# Reading a nanobody interface on a DUF2283 protein

A histidine on one strand of the target, with two of the starting binder's phenylalanines resting against it, is the landmark of this site. The target is a bacterial DUF2283 domain-containing protein, and the binder is a 123-residue nanobody. All structures and binding outcomes here are computed predictions, with no experiments behind them.

Target sequence: MKLMYDKDEDILTIELSPEAPIDHAEQSGSVIVHLSPKGEPVLLEILDASEFLSSVREVVLRGEKGLAVA

Starting nanobody: QVQLQESGGGLVQPGGSLRLSCAASGFDISLFTMNWVRQAPGEGREWVSSIGKRKGKTYYADSVKGRFTIARDNVKNTLYLLMDSLKSDDTAVYYCARSARTRIGNLDLIDSWGQGTQVTVSS

Structure prediction before any mutation:
């Protein structure tokens, strides 16, 4: 699993299957899922990712139960 | 199946204008980075312009800034390139191209290409 951030678009990209081709994509809220021809998830994109990343950092700094780290 | 079909090319005099269209099928263009790339005779491919996912931020090569405008119509699933103030150096085959894994201007990340439409700027 590989994470990449595009500062210009403010998109966090999560590579699930780097070798697989992408056929189409679907959007649910702030997430775009890119799908293979067989309908398997290949790539996830989190839109407006700076807000998402800020929330993750806050949880980590506060030391809440169940620490989540990227 | 993913398909991209360009149209609107032609012969135009220097200083003229053209509008290129690219009809897309098999995917929603608003969820991908869409690109225009051109290839002049005997030369490699040159990135021209891109429009980003959802919000539609636009990007232009320095050689076309102020003269070309990229746009899309999400209802018609169609990408456009409005070309103004055309010069002989703009003569090329223009390709519509899709990228999912994108850095703007990186042609190696394009996963689908149209067949191209010829633009010729000649007096």
């Amino acid at each position: 699993m590989k994470l990449m951030y595009d500062k210009d678009e403010d998109i966090l990209t999560i590579e699930l299957s780097p070798e697989a081709p992408i056929d189409h994509a679907e959007q649910s809220g702030s997430v775009i899922v890119h799908l293979s021809p067989k309908g398997e998830p290949v790539l996830l994109e989190i839109l407006d990712a700076s807000e998402f990343l800020s929330s993750v950092r806050e949880v980590v700094l506060r030391g809440e139960k169940g620490l989540a780290v990227a | 199946q993913v398909q991209l079909q360009e149209s609107g090319g032609g012969l135009v005099q220097p200083g003229g204008s053209l509008r290129l269209s690219c009809a897309a099928s098999g995917f929603d263009i608003s969820l991908f980075t869409m690109n225009w790339v051109r290839q002049a005779p005997g030369e490699g491919r040159e990135w021209v312009s891109s429009i980003g996912k959802r919000k539609g931020k636009t990007y232009y090569a320095d050689s076309v800034k102020g003269r070309f405008t990229i746009a899309r119509d999400n209802v018609k699933n169609t990408l456009y390139l409005l070309m103004d103030s055309l010069k002989s150096d703009d003569t090329a085959v223009y390709y519509c191209a899709r990228s999912a894994r994108t850095r703007i201007g990186n042609l190696d990340l394009i996963d689908s290409w149209g067949q191209g439409t010829q633009v010729t700027v000649s007096s």

Numbering is sequential along each chain and follows no antibody scheme. Mutations are always in the binder, and each variant is compared with the template, the best design so far.

## CDR1, CDR3 and the region around target H24

Binder F27 rests against target H24, while binder A100 only grazes target I22, H34, L43 and E45. Do F27→W and A100→R together damage the interface? No, predicted binding benefits greatly, and this variant becomes the template.

W27 keeps the histidine contact. R100 forms a salt bridge with target E15, lies against I22 and hydrogen-bonds to the target backbone at S17, P18 and A20. Arginine plausibly suits this acid and loop, but the two mutations' contributions cannot be separated.

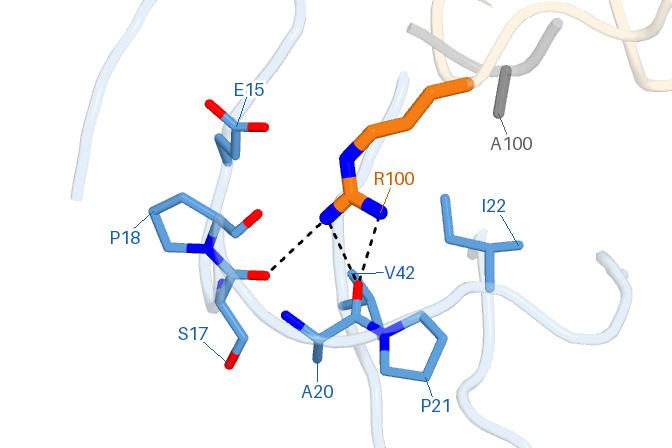
A100→R near target E15, S17, P18, A20 and I22, with the old side chain gray, the new one orange and target residues blue. The close-ups each come from a single predicted structure, whose polar contacts are dashed; some don't hold up in repeat predictions, and the text doesn't count them.

Binder L31 nestles against target A25, E26, Q27 and I32. Could L31→Y cost the binder some of its grip? Yes, the modelled grip loosens sharply.

Y31 hydrogen-bonds to target Q27 but leaves E26, and binder R101 approaches the similarly charged target K2. In this template, the ring may shift how the binder sits.

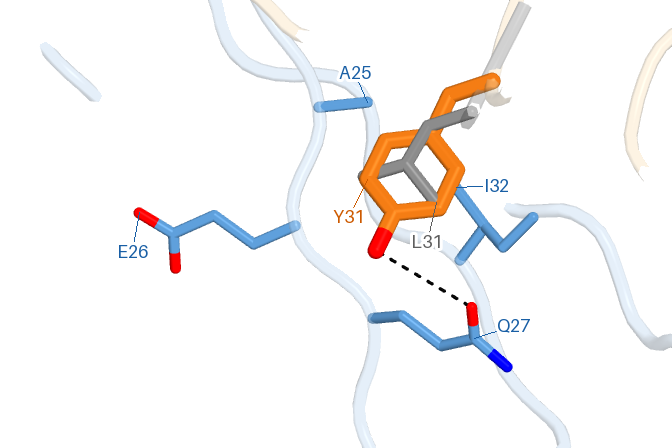
L31→Y beside target A25, E26, Q27 and I32.

Does L31→N, at that same patch, leave binding unchanged? No, predicted binding falls steeply.

No reliable bound arrangement emerges. A polar amide is probably a poor substitute for leucine's hydrophobic surface.

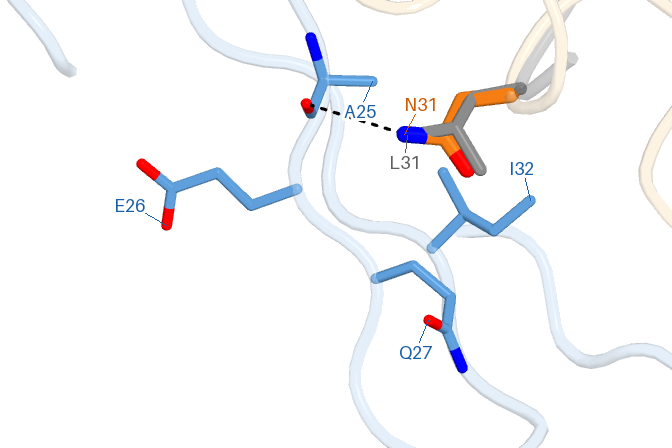
L31→N beside target A25, E26, Q27 and I32.

Binder F32 sits among target I22, H24, A25 and H34. Should I expect F32→Y to leave binding intact, or change it? Expect a large change for the worse.

The binder's placement becomes uncertain. Tyrosine adds only a hydroxyl, so this niche may lack room or a partner for it.

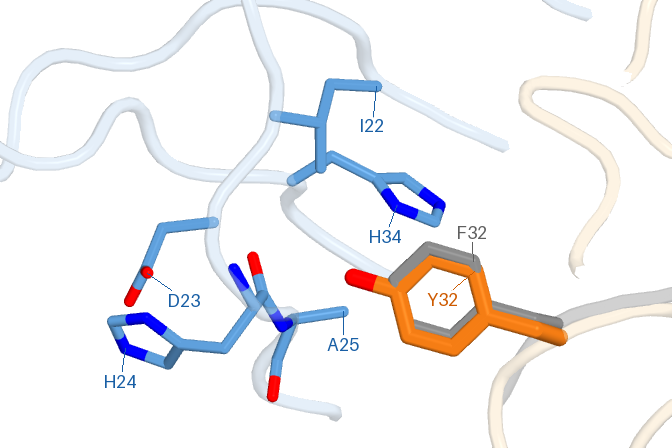
F32→Y among target I22, H24, A25 and H34.

Binder W27 leans on target H24. Does W27→N bring stronger binding than the template's? No, predicted binding weakens.

N27 still touches the histidine, and binder Q1 gains a backbone hydrogen bond to target D23. The small amide probably offers less packing surface than an indole.

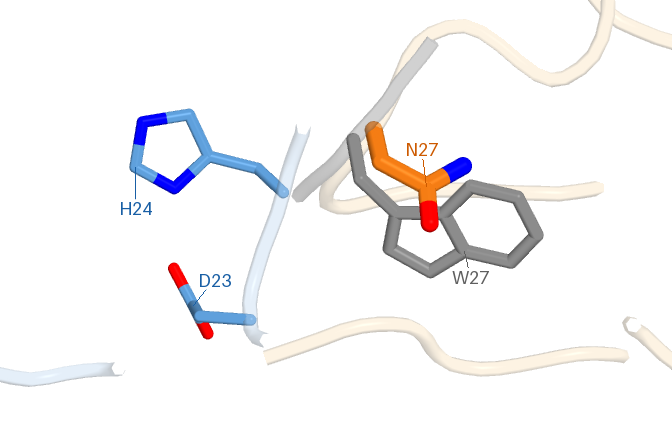
W27→N near target D23 and H24.

## CDR3 and the edges of the site

Binder T102 hydrogen-bonds to target D6, touches I11 and makes a backbone hydrogen bond with target E45. Is it true that T102→N would leave binding unaffected? Yes, predicted binding is essentially unaffected, and the template keeps threonine.

N102 retains the contacts with target D6 and I11, loses the E45 bond and touches E9. Either small polar residue seems adequate.

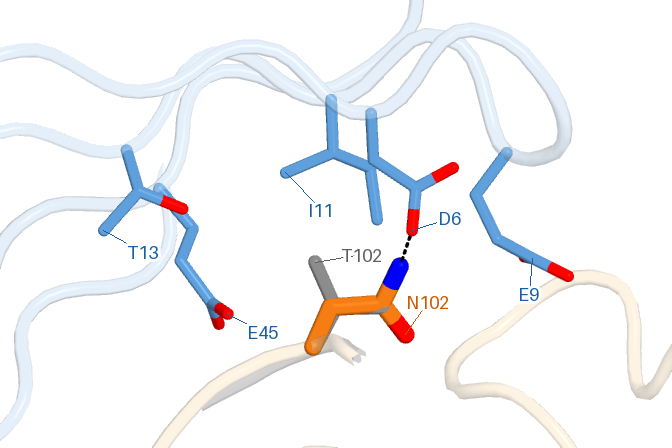
T102→N near target D6, E9, I11 and E45.

Binder R100 engages target E15, I22 and the loop between them. Does R100→T damage the interface? Yes, predicted binding suffers badly.

T100 touches target I22, H34 and L43, but the salt bridge and backbone hydrogen bonds vanish. This single mutation shows that the arginine matters, probably through its reach and charge.

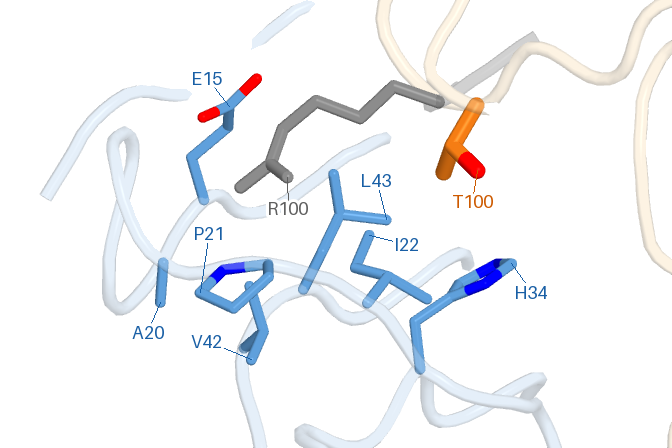
R100→T near target E15, I22, H34 and L43.

Binder G26, in CDR1, merely brushes target H24. Could G26→S cost the binder some grip? No, the computed grip stays about as before, and glycine is kept.

Serine makes the same glancing contact, suggesting that it adds little to the interface.

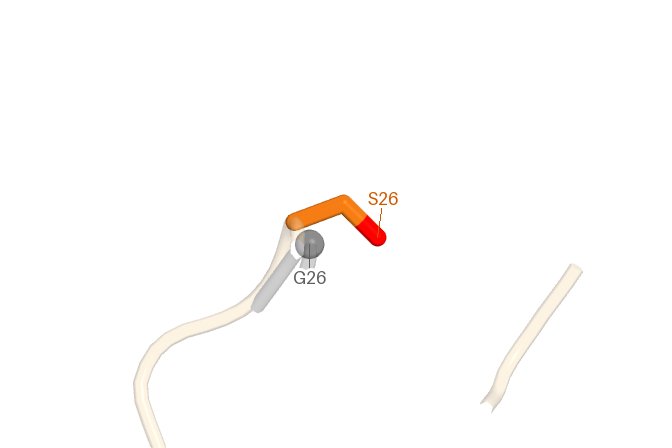
G26→S, with no target residue close enough to be drawn.

Binder W27 contacts target H24, while R54 in CDR2 lies against target L47 and forms a salt bridge with D48. Do W27→H and R54→Y together leave binding unchanged? No, predicted binding goes down.

H27 still meets target H24, and Y54 touches target L47 and hydrogen-bonds to D48. Binder T102 loses its packing against target D6. The smaller ring at 27 may contribute, but either mutation could be responsible.

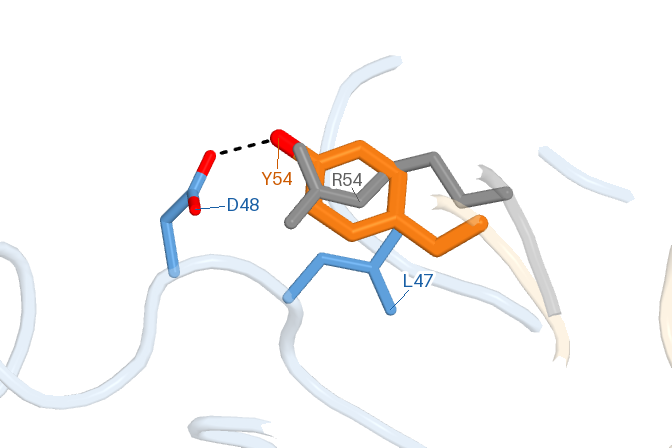
R54→Y beside target L47 and D48.

Binder K57 hardly reaches target D8 and E9. Should I expect K57→D to leave binding intact, or change it? Expect it to stay roughly intact, with lysine remaining in the template.

D57 sits near the like charge of target E9. Solvent may screen the repulsion at this peripheral position.

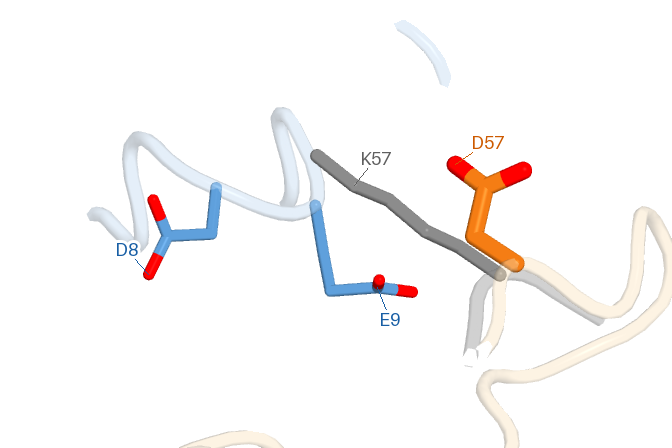
K57→D near target D8 and E9.

## The target strand from D23 to Q27

Binder L31 covers target A25, E26, Q27 and I32. Does L31→F bring stronger binding than the template's? No, modelled binding weakens greatly.

F31 touches the same residues, so its own contacts do not explain the drop. Binder K53 leaves target I32 and binder R101 again nears target K2, suggesting an unfavorable shift elsewhere.

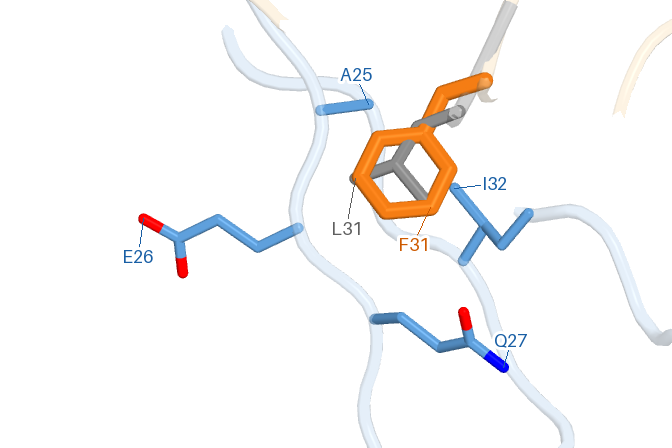
L31→F beside target A25, E26, Q27 and I32.

Binder W27 rests on target H24, and R98 in CDR3 hydrogen-bonds to the target backbone at I22 and D23. Is it true that W27→K with R98→Y would leave binding unaffected? No, predicted binding would drop sharply.

The complex has no dependable geometry. Losing the indole, the arginine's hydrogen bonds or both could explain this.

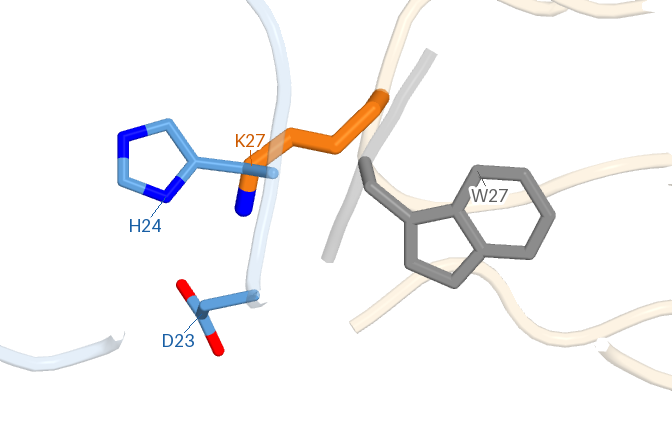
W27→K near target D23 and H24.

Does R98→H alone, replacing that same backbone-binding arginine, damage the interface? Yes, predicted binding suffers severely.

Again the binder cannot be placed with confidence, even with W27 present. Histidine probably lacks the reach to donate the same hydrogen bonds.

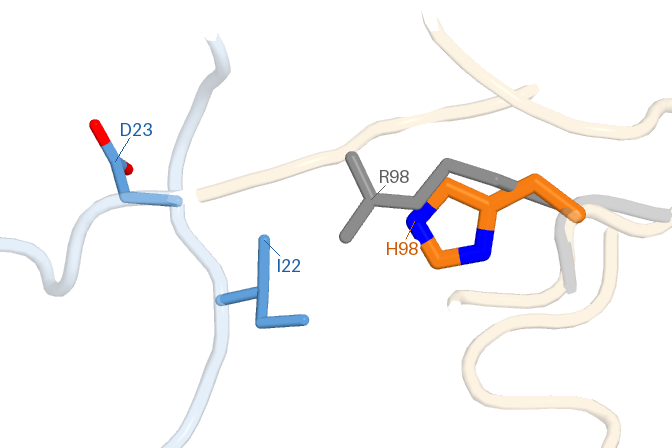
R98→H near target I22 and D23.

## CDR2, CDR3 and the target's acidic side chains

Binder R54 touches target L47 and pairs with the charge of D48. Could R54→H cost the binder some grip? No, the predicted grip tightens, and H54 joins the template.

Histidine packs against both target residues and hydrogen-bonds to D48. A compact ring may fit well enough to outweigh the lost salt bridge.

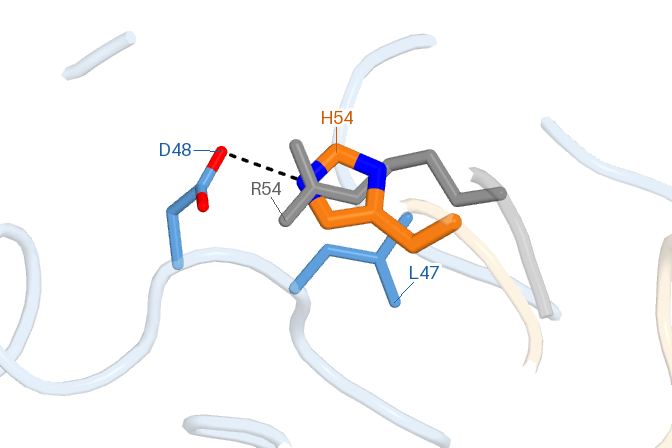
R54→H beside target L47 and D48.

In this template, binder R101 lies against target M4. Does R101→Y leave binding unchanged? No, computed binding goes up, and Y101 is carried forward.

Tyrosine spans target M4, E15 and L43 and hydrogen-bonds to E15, while binder K57 gains a salt bridge with target D8. A ring tipped with a hydroxyl seems suited to this partly hydrophobic, partly acidic patch.

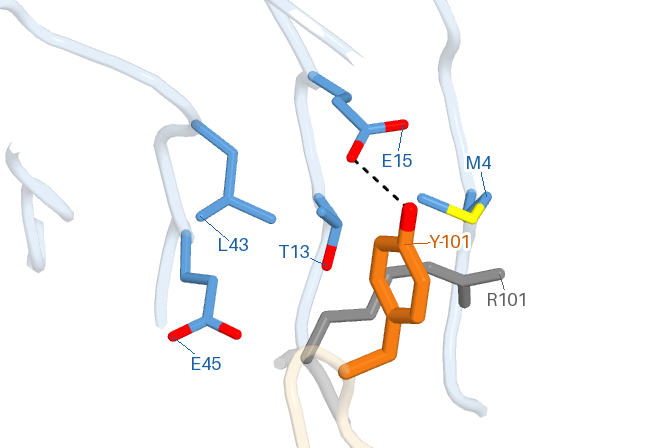
R101→Y near target M4, E15 and L43.

Binder K53 touches target I11 and forms a salt bridge with E45. Should I expect K53→Y to leave binding intact, or change it? Expect a change for the worse.

Y53 contacts target I11 and I32, hydrogen-bonds to E45 and makes a backbone hydrogen bond with E9. These contacts apparently fail to make up for the lost charge pair.

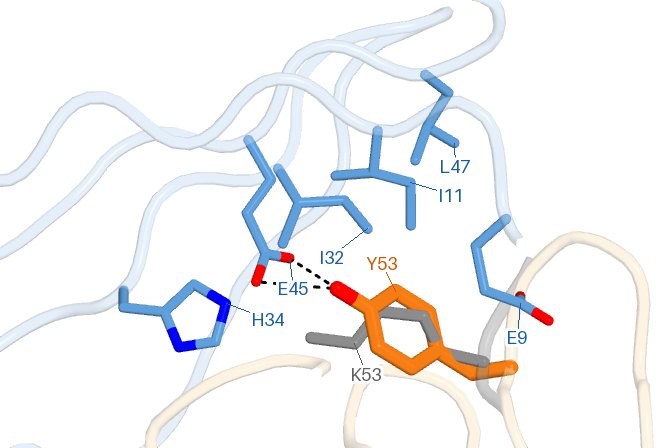
K53→Y near target E9, I11, I32 and E45.

## Target I22 and the adjoining strand

Binder R98 holds the target backbone at I22 and D23, while binder R100 engages target E15 and the following loop. Do R98→N and R100→N bring stronger binding than the template's? No, predicted binding is far weaker.

N98 makes no lasting contact, N100 touches only target I22, and CDR1 loses some packing. Both amides are probably too short, though their effects are not separated here.

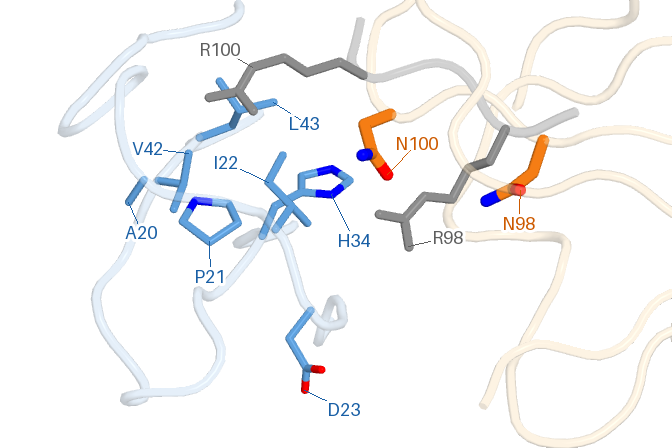
R98→N and R100→N near target A20, P21, I22 and D23.

Binder L31 still meets target A25, E26, Q27 and I32. Is it true that L31→F would leave this template's binding unaffected? Yes, predicted binding is about the same, and leucine stays.

F31 keeps the same partners. Its earlier penalty therefore depends on the background, which now includes binder H54 and Y101. Having no arginine at 101 to repel target K2 is one possible reason.

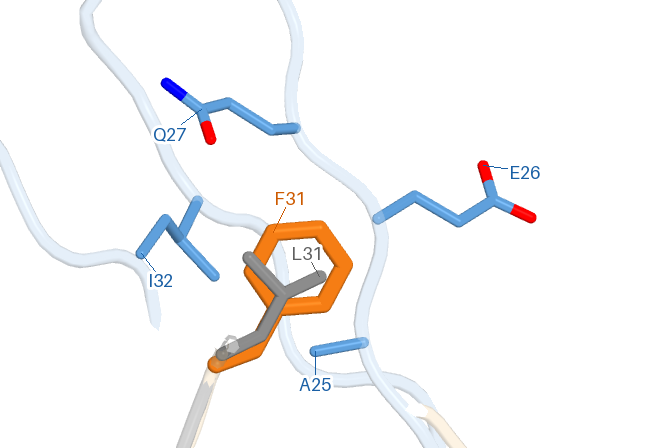
L31→F beside target A25, E26, Q27 and I32.

## What the target wants from a binder

The best design combines F27→W, R54→H, A100→R and R101→Y. Its interface is confidently modelled, and its predicted binding is far better than that of the starting nanobody.

Final nanobody: QVQLQESGGGLVQPGGSLRLSCAASGWDISLFTMNWVRQAPGEGREWVSSIGKHKGKTYYADSVKGRFTIARDNVKNTLYLLMDSLKSDDTAVYYCARSRYTRIGNLDLIDSWGQGTQVTVSS

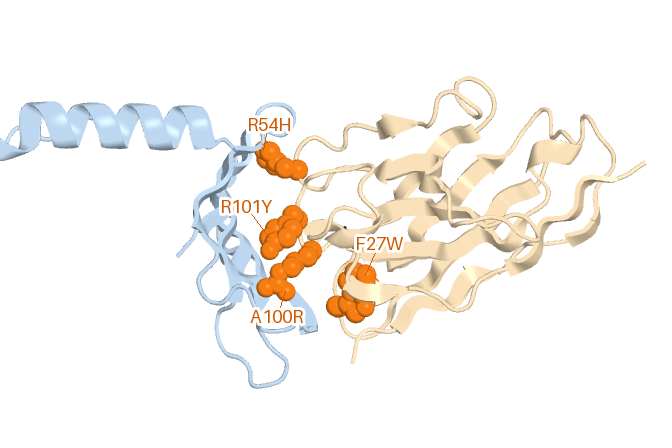
The final complex, with the target pale blue, the binder pale orange and side chains that differ from the start as orange spheres.

The predictions favor arginines at binder positions 98 and 100, which between them reach target E15 and the backbone from S17 to D23. In CDR1 they favor hydrophobic packing, with tryptophan at 27, phenylalanine at 32 and leucine at 31, where phenylalanine is tolerated in only one of the two backgrounds tried.

The site is acidic, but positive charge is not preferred everywhere. Lysine at 53 suits target E45, yet histidine at 54 and tyrosine at 101, which combine packing with a hydrogen bond, both outrank arginine. Binder positions 26, 57 and 102 tolerate the mutations tried.

The predictions argue against shortening the arginines at 98 and 100, shrinking W27 to asparagine, exchanging K53 for tyrosine, or adding polar groups at 31 and 32.